# Substitutions in a nanobody against RPN8/RPN11

The target was the proteasome lid subunit RPN8/RPN11 from Actinomadura, possibly a single domain of it.

Target sequence: MLTIERAIVDKIIAHARADHPDEACGIVAGPEGSDRPARFIPMTNAERSPTYHSFDNDEWFRVANEMFDNDEEMIVHYHSHTSTEAYPSRTDLDYLRSSLADPRVHRVIVSTQAPDEVEFRSYLLVDGEPVEEEVQIVESYG

Starting nanobody, numbered sequentially along the chain: EVQLVESGGGLVQAGGSLRLSCVASGIYFRFVEAAWYRQPPGNERDWVATISFRWIDYADSVKGRFTVSRDNAKNTLYLQMNSLEPEDTATYYCWDGFRKIWGQGTLVTVSS

Co-folded model of the target and the binder:
């Protein structure tokens, strides 16, 4: 289950809408071991593409070092789909099944194909396979 | 410019141990996402172990025998290999996921 503040969900959706029809991508960092998305970090899609996304290498280096220095980790990785549902693409599945994907990271996909009704879904790796999980949106973590 | 240099390979008897090192050259380098791969003679490169922030995972064939670690004060990634078997014979490569670069490799030969 992904527990996430509404303010962060709203920022993810706003980024996906702003980048449409290109895929948006980014991270929500949080304290190590917390499983709590705390710091929204939108990233540049280096592909500038409606069907692919990747982090800009210089941005990723800076962000990763900041997270490491602040005792943070990636809690959420997100990206958007602009013409398909919020379900892992073939390319997404290839990465998620690759032994390089950290199974503790919540994989959020947002679909902007229906501009009035944005889909927001989350997946975790379970035994090496992505499985949709419940999303619990909260006003604050308390 | 960043380069990865593996060392610690060599000839070892079955049941023995080796510790491989991968040293990164360059300013402001840190192993955040990194992996070890190996290429047996005449075969494709196979994944061995991954370290990403605090997450670590291993290929089933090496679990319990191999340990990946890093020392960012020395810009070094390690692979401790114990209970080596002839099937572990390969060229071992480190990989940095951030810069998407490979080292040049270090040869490990396990004799029976």
């Amino acid at each position: 289950m992904l527990t996430i503040e509404r303010a962060i969900v709203d920022k993810i959706i706003a980024h996906a809408r702003a980048d449409h029809p290109d895929e948006a991508c980014g991270i929500v960092a949080g304290p190590e071991g917390s499983d709590r998305p705390a710091r929204f970090i939108p990233m540049t899609n280096a592909e500038r593409s409606p069907t692919y996304h990747s982090f800009d290498n210089d941005e990723w280096f800076r962000v990763a070092n900041e997270m490491f220095d602040n005792d943070e980790e990636m809690i959420v990785h997100y990206h958007s789909h602009t013409s398909t549902e919020a379900y892992p693409s073939r390319t997404d599945l290839d990465y998620l099944r690759s032994s390089l994907a950290d199974p503790r990271v919540h994989r959020v996909i947002v679909s902007t194909q229906a501009p009035d009704e944005v889909e927001f879904r989350s997946y975790l790796l379970v035994d090496g396979e992505p499985v949709e999980e419940e999303v619990q949106i909260v006003e604050s973590y308390g | 410019e960043v380069q990865l240099v593996e060392s610690g390979g060599g000839l070892v008897q079955a049941g023995g141990s080796l510790r491989l090192s991968c040293v990164a050259s360059g300013i402001y380098f840190r192993f955040v996402e990194a992996a070890w791969y190996r290429q047996p003679p005449g075969n494709e490169r196979d994944w061995v172990a991954t370290i990403s922030f605090r997450w670590i995972d291993y290929a089933d064939s090496v679990k319990g025998r191999f340990t990946v670690s890093r020392d960012n004060a020395k810009n070094t990634l390690y692979l401790q290999m114990n209970s080596l078997e002839p099937e572990d014979t390969a060229t071992y490569y480190c990989w940095d996921g951030f810069r998407k670069i490979w080292g040049q490799g270090t040869l490990v030969t396990v004799s029976s």

All structures and outcomes below are unverified predictions from a structural model, with nothing measured.

1. The first mutant made from the starting nanobody was V32I+R54G+R99Q. In CDR1, V32 lay against target A64, and in CDR3, R99 lay against target F61. R54, in CDR2, formed salt bridges with target E32 and E73 but also sat near the positively charged target R104. Predicted affinity increased, and this mutant became the template for further substitutions. I32 reached N65 and F68 on the target's helix, G54 hydrogen-bonded to target E32 through its backbone, and Q99 only grazed F61. Binder R70 also gained a contact with F68. The longer aliphatic side chain at 32 may have fitted the helix better, although the three effects could not be separated.

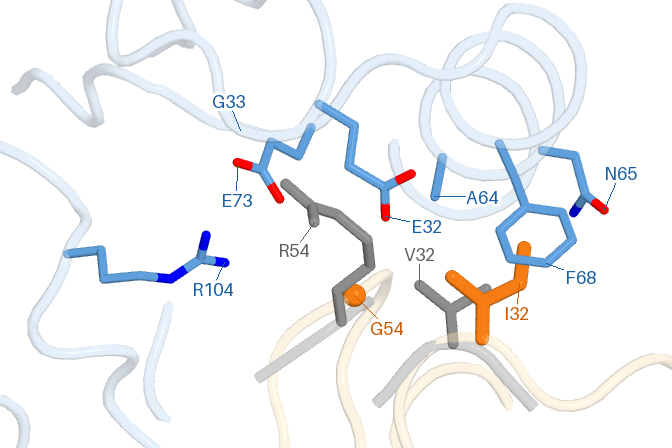
R54G and V32I near target E32, A64, N65, F68, E73 and R104, with old side chains in gray, new ones in orange and target residues in blue. Each close-up shows one of several predicted models, with close polar atoms joined by dashes; the text follows the consensus of the predictions, so the two can differ.

2. G54K+W55G+F98Q altered CDR2 and CDR3. G54 had its backbone bond to target E32, and W55 covered the target loop at A101, D102 and P103. F98 rested on target W60, F61 and A64, with a backbone hydrogen bond to N57. Computed binding went down sharply, and the template was kept. The model could not place this mutant reliably, so no new contacts could be read. Replacing two aromatic side chains with glycine and a polar amide probably removed much of the nonpolar surface that anchored the nanobody.

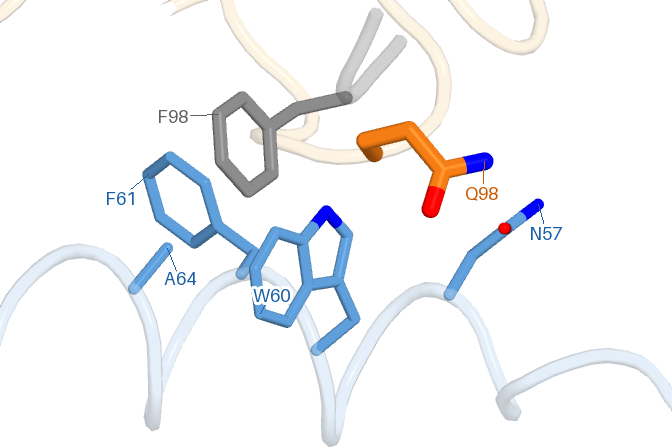
F98Q shown with target N57, W60, F61 and A64.

3. In E33F+K100R, both original residues were at the edge of contact: E33 in CDR1 brushed target H53 and W60, and K100 in CDR3 brushed target N57. The pair was predicted to be helpful and was carried into the template. F33 settled against target L100, and binder R100 hydrogen-bonded to target T51, while G54 lost its bond to target E32. A phenyl ring plausibly suited the neighborhood of a leucine better than a carboxylate did, and arginine offers more hydrogen-bonding geometries than lysine. Either change, or both, could have supplied the gain.

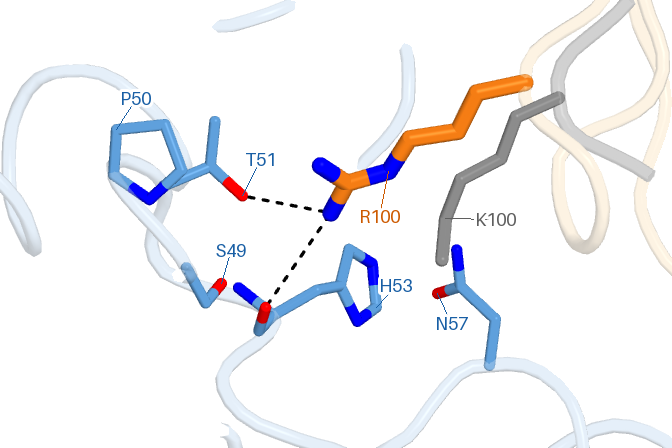
K100R shown with target S49, P50, T51, H53 and N57.

4. A35Y+F98L enlarged one side chain and trimmed another. A35 in CDR1 had little contact with target L100, whereas F98 sat on target W60, F61 and A64 and bonded to N57. The calculation disfavored this mutant, and it was dropped. L98 kept the nonpolar contacts but not the hydrogen bond, and Y35 pressed against L100. Binder Y37 and S52 gained hydrogen bonds to target S99 and D102, respectively, and R30 met target F68. However, F33 left L100, I32 left target A64, and T50 lost its bond to the backbone of target S99. The tyrosine may have crowded a site that was already occupied, displacing more than it added.

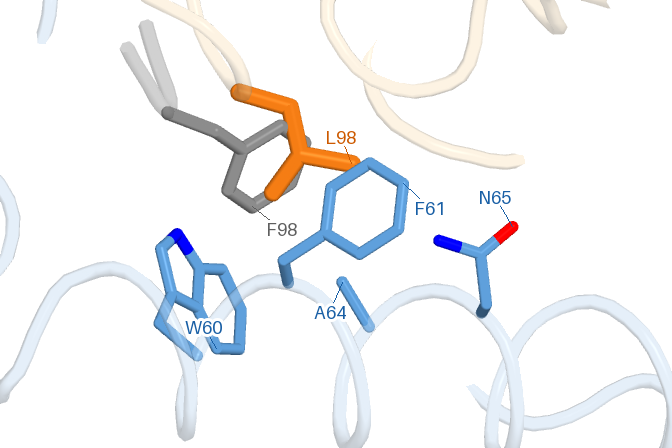
F98L shown with target W60, F61, A64 and N65.

5. I32Y+F53Y placed tyrosines at two positions facing the target's helix. I32 contacted target A64, N65 and F68, and F53 in CDR2 was nestled among target W60, A64, M67, F68 and E73. The combination was predicted to weaken binding greatly and was set aside. No dependable complex emerged. A ring at 32 may have been too bulky, and a hydroxyl at 53 may have been costly to bury in mostly nonpolar surroundings.

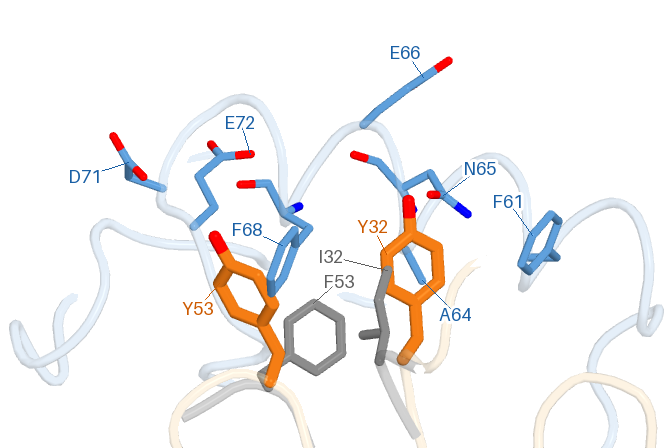
F53Y and I32Y, laid onto the earlier design's pose, near target F61, A64, N65, F68 and E72.

6. I32V+W55Y restored the starting valine and exchanged one aromatic residue for another. In the template, I32 touched target A64, N65 and F68, and W55 spanned the target loop from L100 to P103. Predicted affinity decreased steeply, so neither substitution was retained. V32 reached only F68, and Y55 only D102 and P103. Binder T50 also lost both its contact with L100 and its hydrogen bond to the backbone of target S99. The smaller ring seemed unable to cover the loop as the indole had, though the shorter side chain at 32 may have shared the blame.

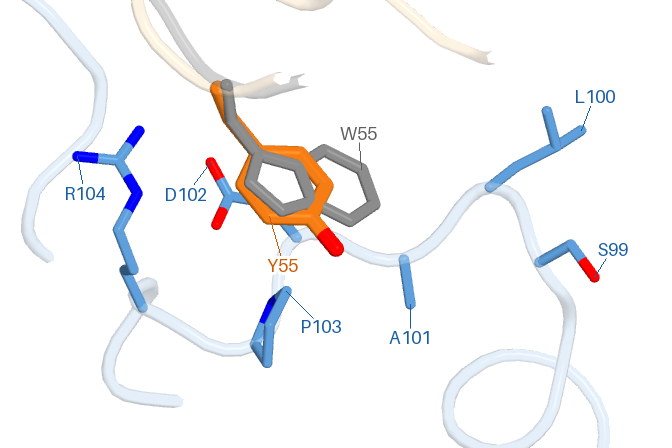
W55Y beside the target loop from S99 to R104.

7. The mutant R30I+I32L+F53M changed three neighbors of the same helix. R30 in CDR1 lay against target N65, hydrogen-bonded to it and formed a salt bridge with target D69. I32 contacted target A64, N65 and F68, and F53 occupied its site among target W60, A64, M67, F68 and E73. These substitutions together were predicted to be very harmful, and the template stayed. The binding pose was too uncertain to interpret. Isoleucine could not have reproduced the polar bonds of R30, and a flexible methionine may have been a poor replacement for a flat ring. Little could be concluded about the conservative I32L.

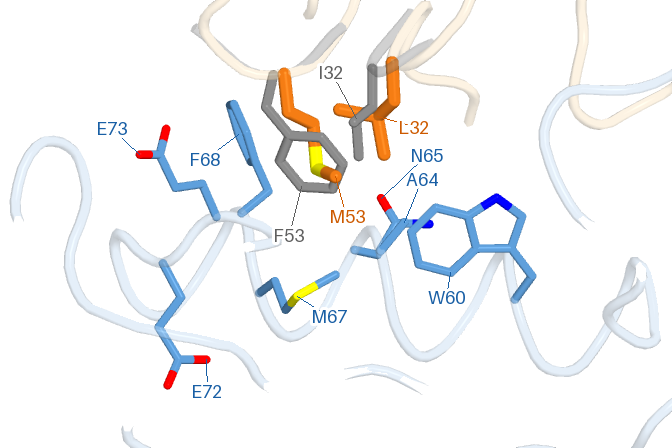
F53M and I32L shown with target W60, A64, N65, M67, F68 and E73.

8. F33H+F53Y made two aromatic side chains more polar. F33 rested on target L100, and binder F53 on target W60, A64, M67, F68 and E73. Computed binding went far down, and the mutant was discarded. H33 still touched L100, but Y53 held on to only M67 and E73, and F98 lost its backbone bond to target N57. The retreat of Y53 from W60, A64 and F68 suggested that the site did not accommodate the added hydroxyl. Histidine may also have been a poorer partner for the leucine.

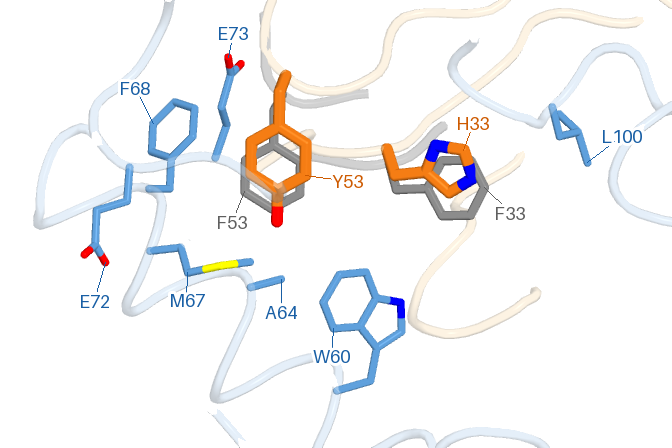
F53Y and F33H shown with target W60, A64, M67, F68, E73 and L100.

9. F53Y+W55Y involved both aromatic contacts of CDR2, with F53 facing the target's helix around A64, M67 and F68, and W55 lying along target L100 to P103. The calculation strongly disfavored the pair, leaving the template unchanged. It gave no trustworthy placement of the nanobody. Each tyrosine had already appeared in a poorly predicted mutant with a different partner, which suggested that these sites needed a particular shape and polarity as well as an aromatic ring.

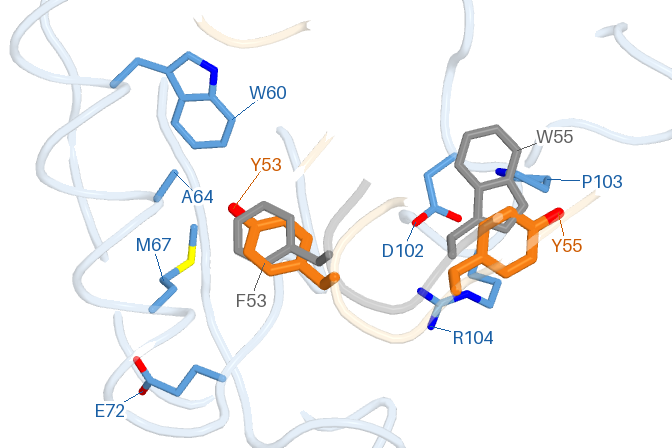
F53Y and W55Y shown with target W60, A64, M67, D102, P103 and R104.

10. I32L+F98L introduced two leucines. I32 had contacted target A64, N65 and F68, and F98 had contacted target W60, F61 and A64 while bonding to N57. This mutant was predicted to strengthen binding and became the new template. Each leucine kept its predecessor's packing partners, although the bond from 98 to N57 disappeared. Binder F29 and Q99 now lay against F61, and R30 moved its packing from N65 to F68. Binder F53 lost contact with W60, and R70 with F68. The leucines may have let the loops settle more comfortably on the helix, but the contacts did not clearly explain the gain. Both had appeared in disfavored mutants, 4 and 7, showing why a combined result cannot condemn each of its substitutions.

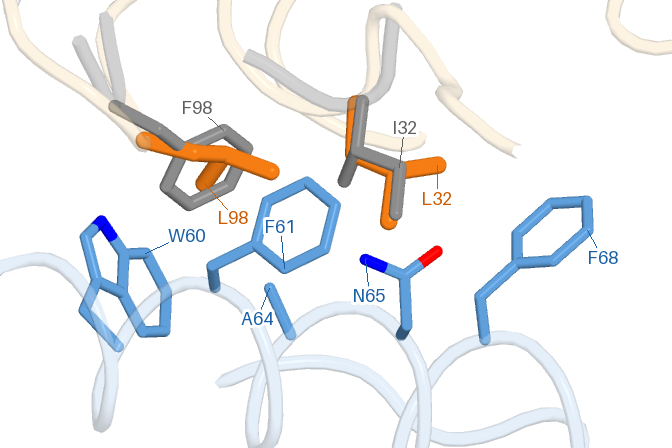
F98L and I32L shown with target W60, F61, A64, N65 and F68.

11. T50R+W55G+W95F changed three residues around target L100. T50 in CDR2 touched that leucine and hydrogen-bonded to the backbone of target S99. W55 covered target L100 to P103, and W95 in CDR3 contacted target Y52 and L100. There was a large decrease in predicted affinity, and nothing was carried forward. The model found no convincing pose. Shrinking both tryptophans probably stripped away packing around the loop, while a long, charged arginine was unlikely to fit where threonine had made a close backbone bond.

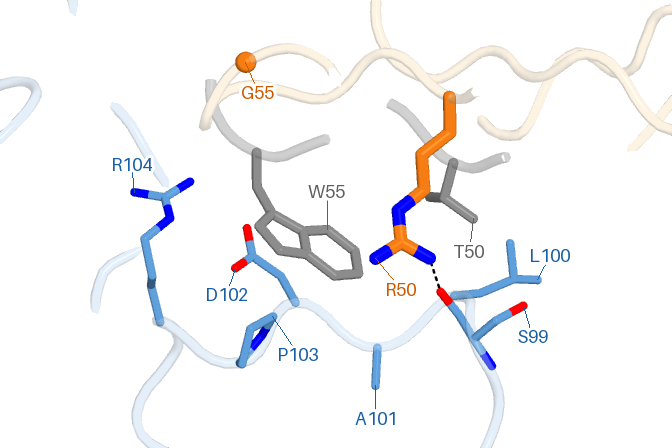
T50R and W55G beside target S99, L100, A101, D102, P103 and R104.

12. G97E+R100S was confined to CDR3. G97 only skimmed target W60, while R100 lay against target H53 and N57 and hydrogen-bonded to the H53 backbone. The pair was predicted to be harmful and was not adopted. E97 touched target T51 and formed hydrogen bonds with T51, H53 and W60, and S100 touched target P50 and bonded to N57. Meanwhile, binder F29 lost target F61, and binder W95 lost target L100. The new polar bonds may not have repaid the lost packing and the cost of taking a carboxylate out of water.

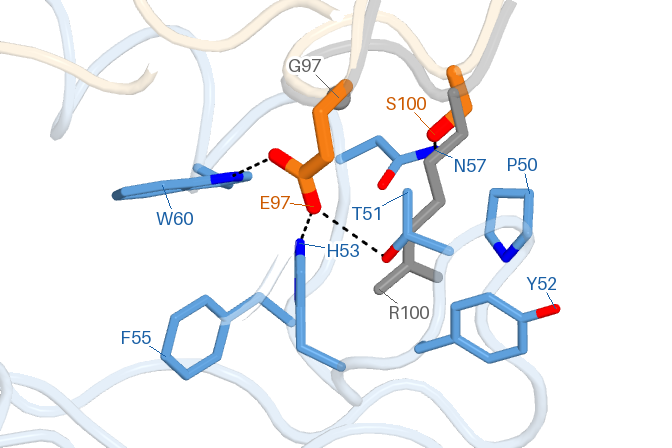
R100S and G97E shown with target P50, T51, H53, N57 and W60.

13. In R30W+G97Q, the outgoing arginine had a hydrogen bond to target N65, a contact with F68 and a salt bridge with D69. The glycine had only its marginal contact with target W60. The mutant was predicted to weaken binding severely, so the template remained. Its position on the target could not be established. Tryptophan, like isoleucine before it, lacked the charge to pair with D69, and a side chain at 97 may have disturbed the shape of CDR3.

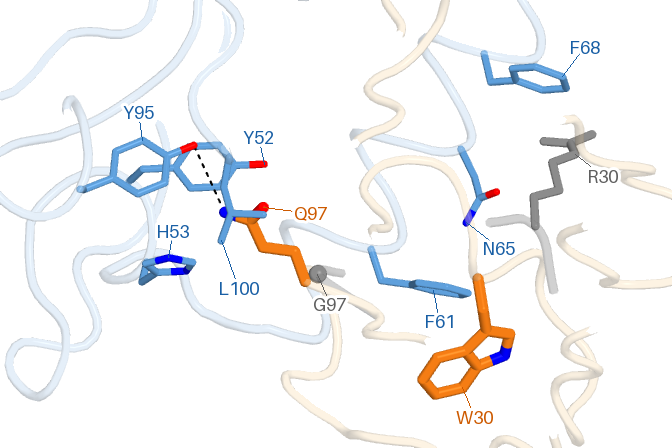
G97Q and R30W shown with target Y52, H53, F61, N65, F68 and L100.

14. Y28Q+G54R altered two lightly engaged positions. Y28 in CDR1 grazed target F61 and N65, and G54 grazed target R104. Computed binding stayed about the same, and the template was retained. Q28 still only brushed F61, while the restored R54 lay against target E32 and formed a salt bridge with it. An exposed salt bridge often gains little over interactions with water, which could explain the result unless the two substitutions offset each other. It also cautioned against crediting R54G for the gain in mutant 1.

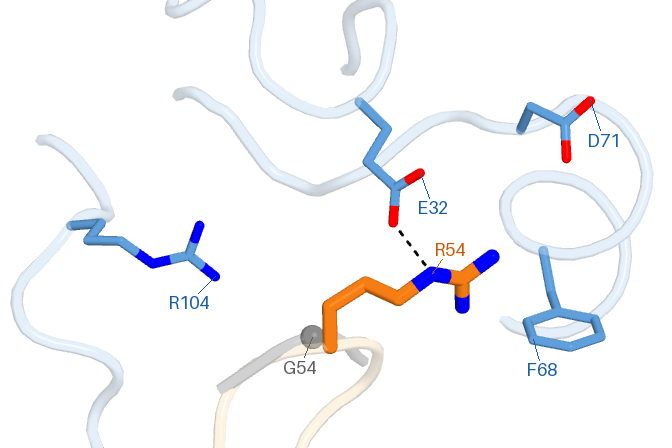
G54R shown with target E32, F68, D71 and R104.

15. G97Y+Q99Y+R100N reworked CDR3. G97 was barely in reach of target W60, and Q99 touched target F61 and made a backbone hydrogen bond to N57. R100 lay against target H53 and N57 and bonded to the H53 backbone. Predicted affinity decreased greatly, and the mutant was rejected. Y97 reached target Y95, and Y99 kept the F61 contact without the N57 bond. N100 made no lasting contact, and binder F29 again lost F61. A bulky residue at 97 may have shifted the loop, and asparagine was probably too short to do the work of arginine.

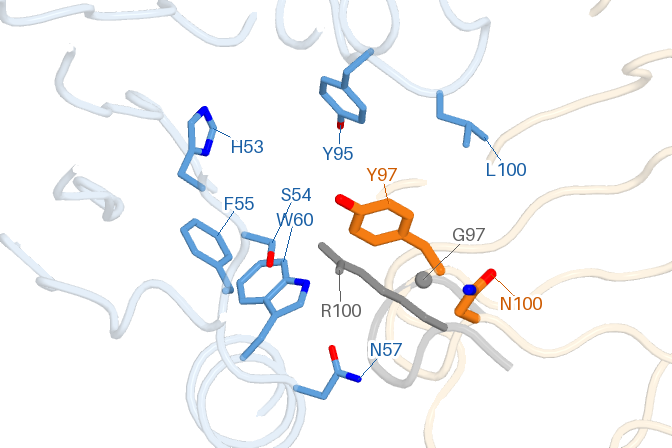
R100N and G97Y shown with target H53, F55, N57, W60, Y95 and L100.

The best design overall was mutant 10, which carried V32L+E33F+R54G+F98L+R99Q+K100R relative to the start. Its predicted affinity was far higher than that of the starting nanobody, and its interface was modelled with confidence.

Final sequence: EVQLVESGGGLVQAGGSLRLSCVASGIYFRFLFAAWYRQPPGNERDWVATISFGWIDYADSVKGRFTVSRDNAKNTLYLQMNSLEPEDTATYYCWDGLQRIWGQGTLVTVSS

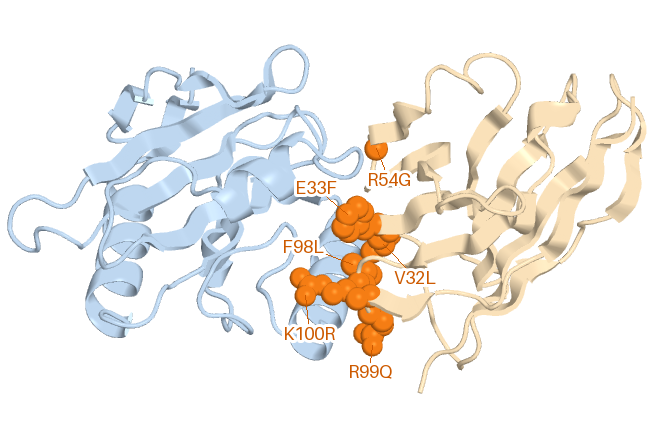
The final complex, with the target in pale blue, the nanobody in pale orange and the side chains that differ from the start as orange spheres.

The predictions favored a binder that gripped two largely nonpolar regions of the target. On the helical face formed by target W60, F61, A64, M67 and F68, they favored leucines at binder positions 32 and 98 and phenylalanine at 53, with F29 resting on target F61. Around the target loop from S99 to P103, they favored a broad tryptophan at 55, the small hydrogen-bonding T50, and the aromatic F33 and W95 against target L100, with framework W47 against S99.

Polar residues were favored at the edges of these regions. Binder R30 paired with target N65 and D69, the backbone of binder Q99 bonded to target N57, and binder R100 reached the backbone of target H53. Positions 28 and 54 appeared more tolerant.

The calculation disfavored every mutant that replaced F53, shrank W55, removed the charge at 30, shortened R100 or added a side chain at G97. It also disfavored the mutants with tyrosine at 32 or 35, histidine at 33 or arginine at 50. No substitution was tested alone, so the repeated patterns are the firmer guide. They favored modest refinement of the nonpolar fit, with the CDR2 rings left intact, over extra bulk or new polar bonds gained at the expense of packing.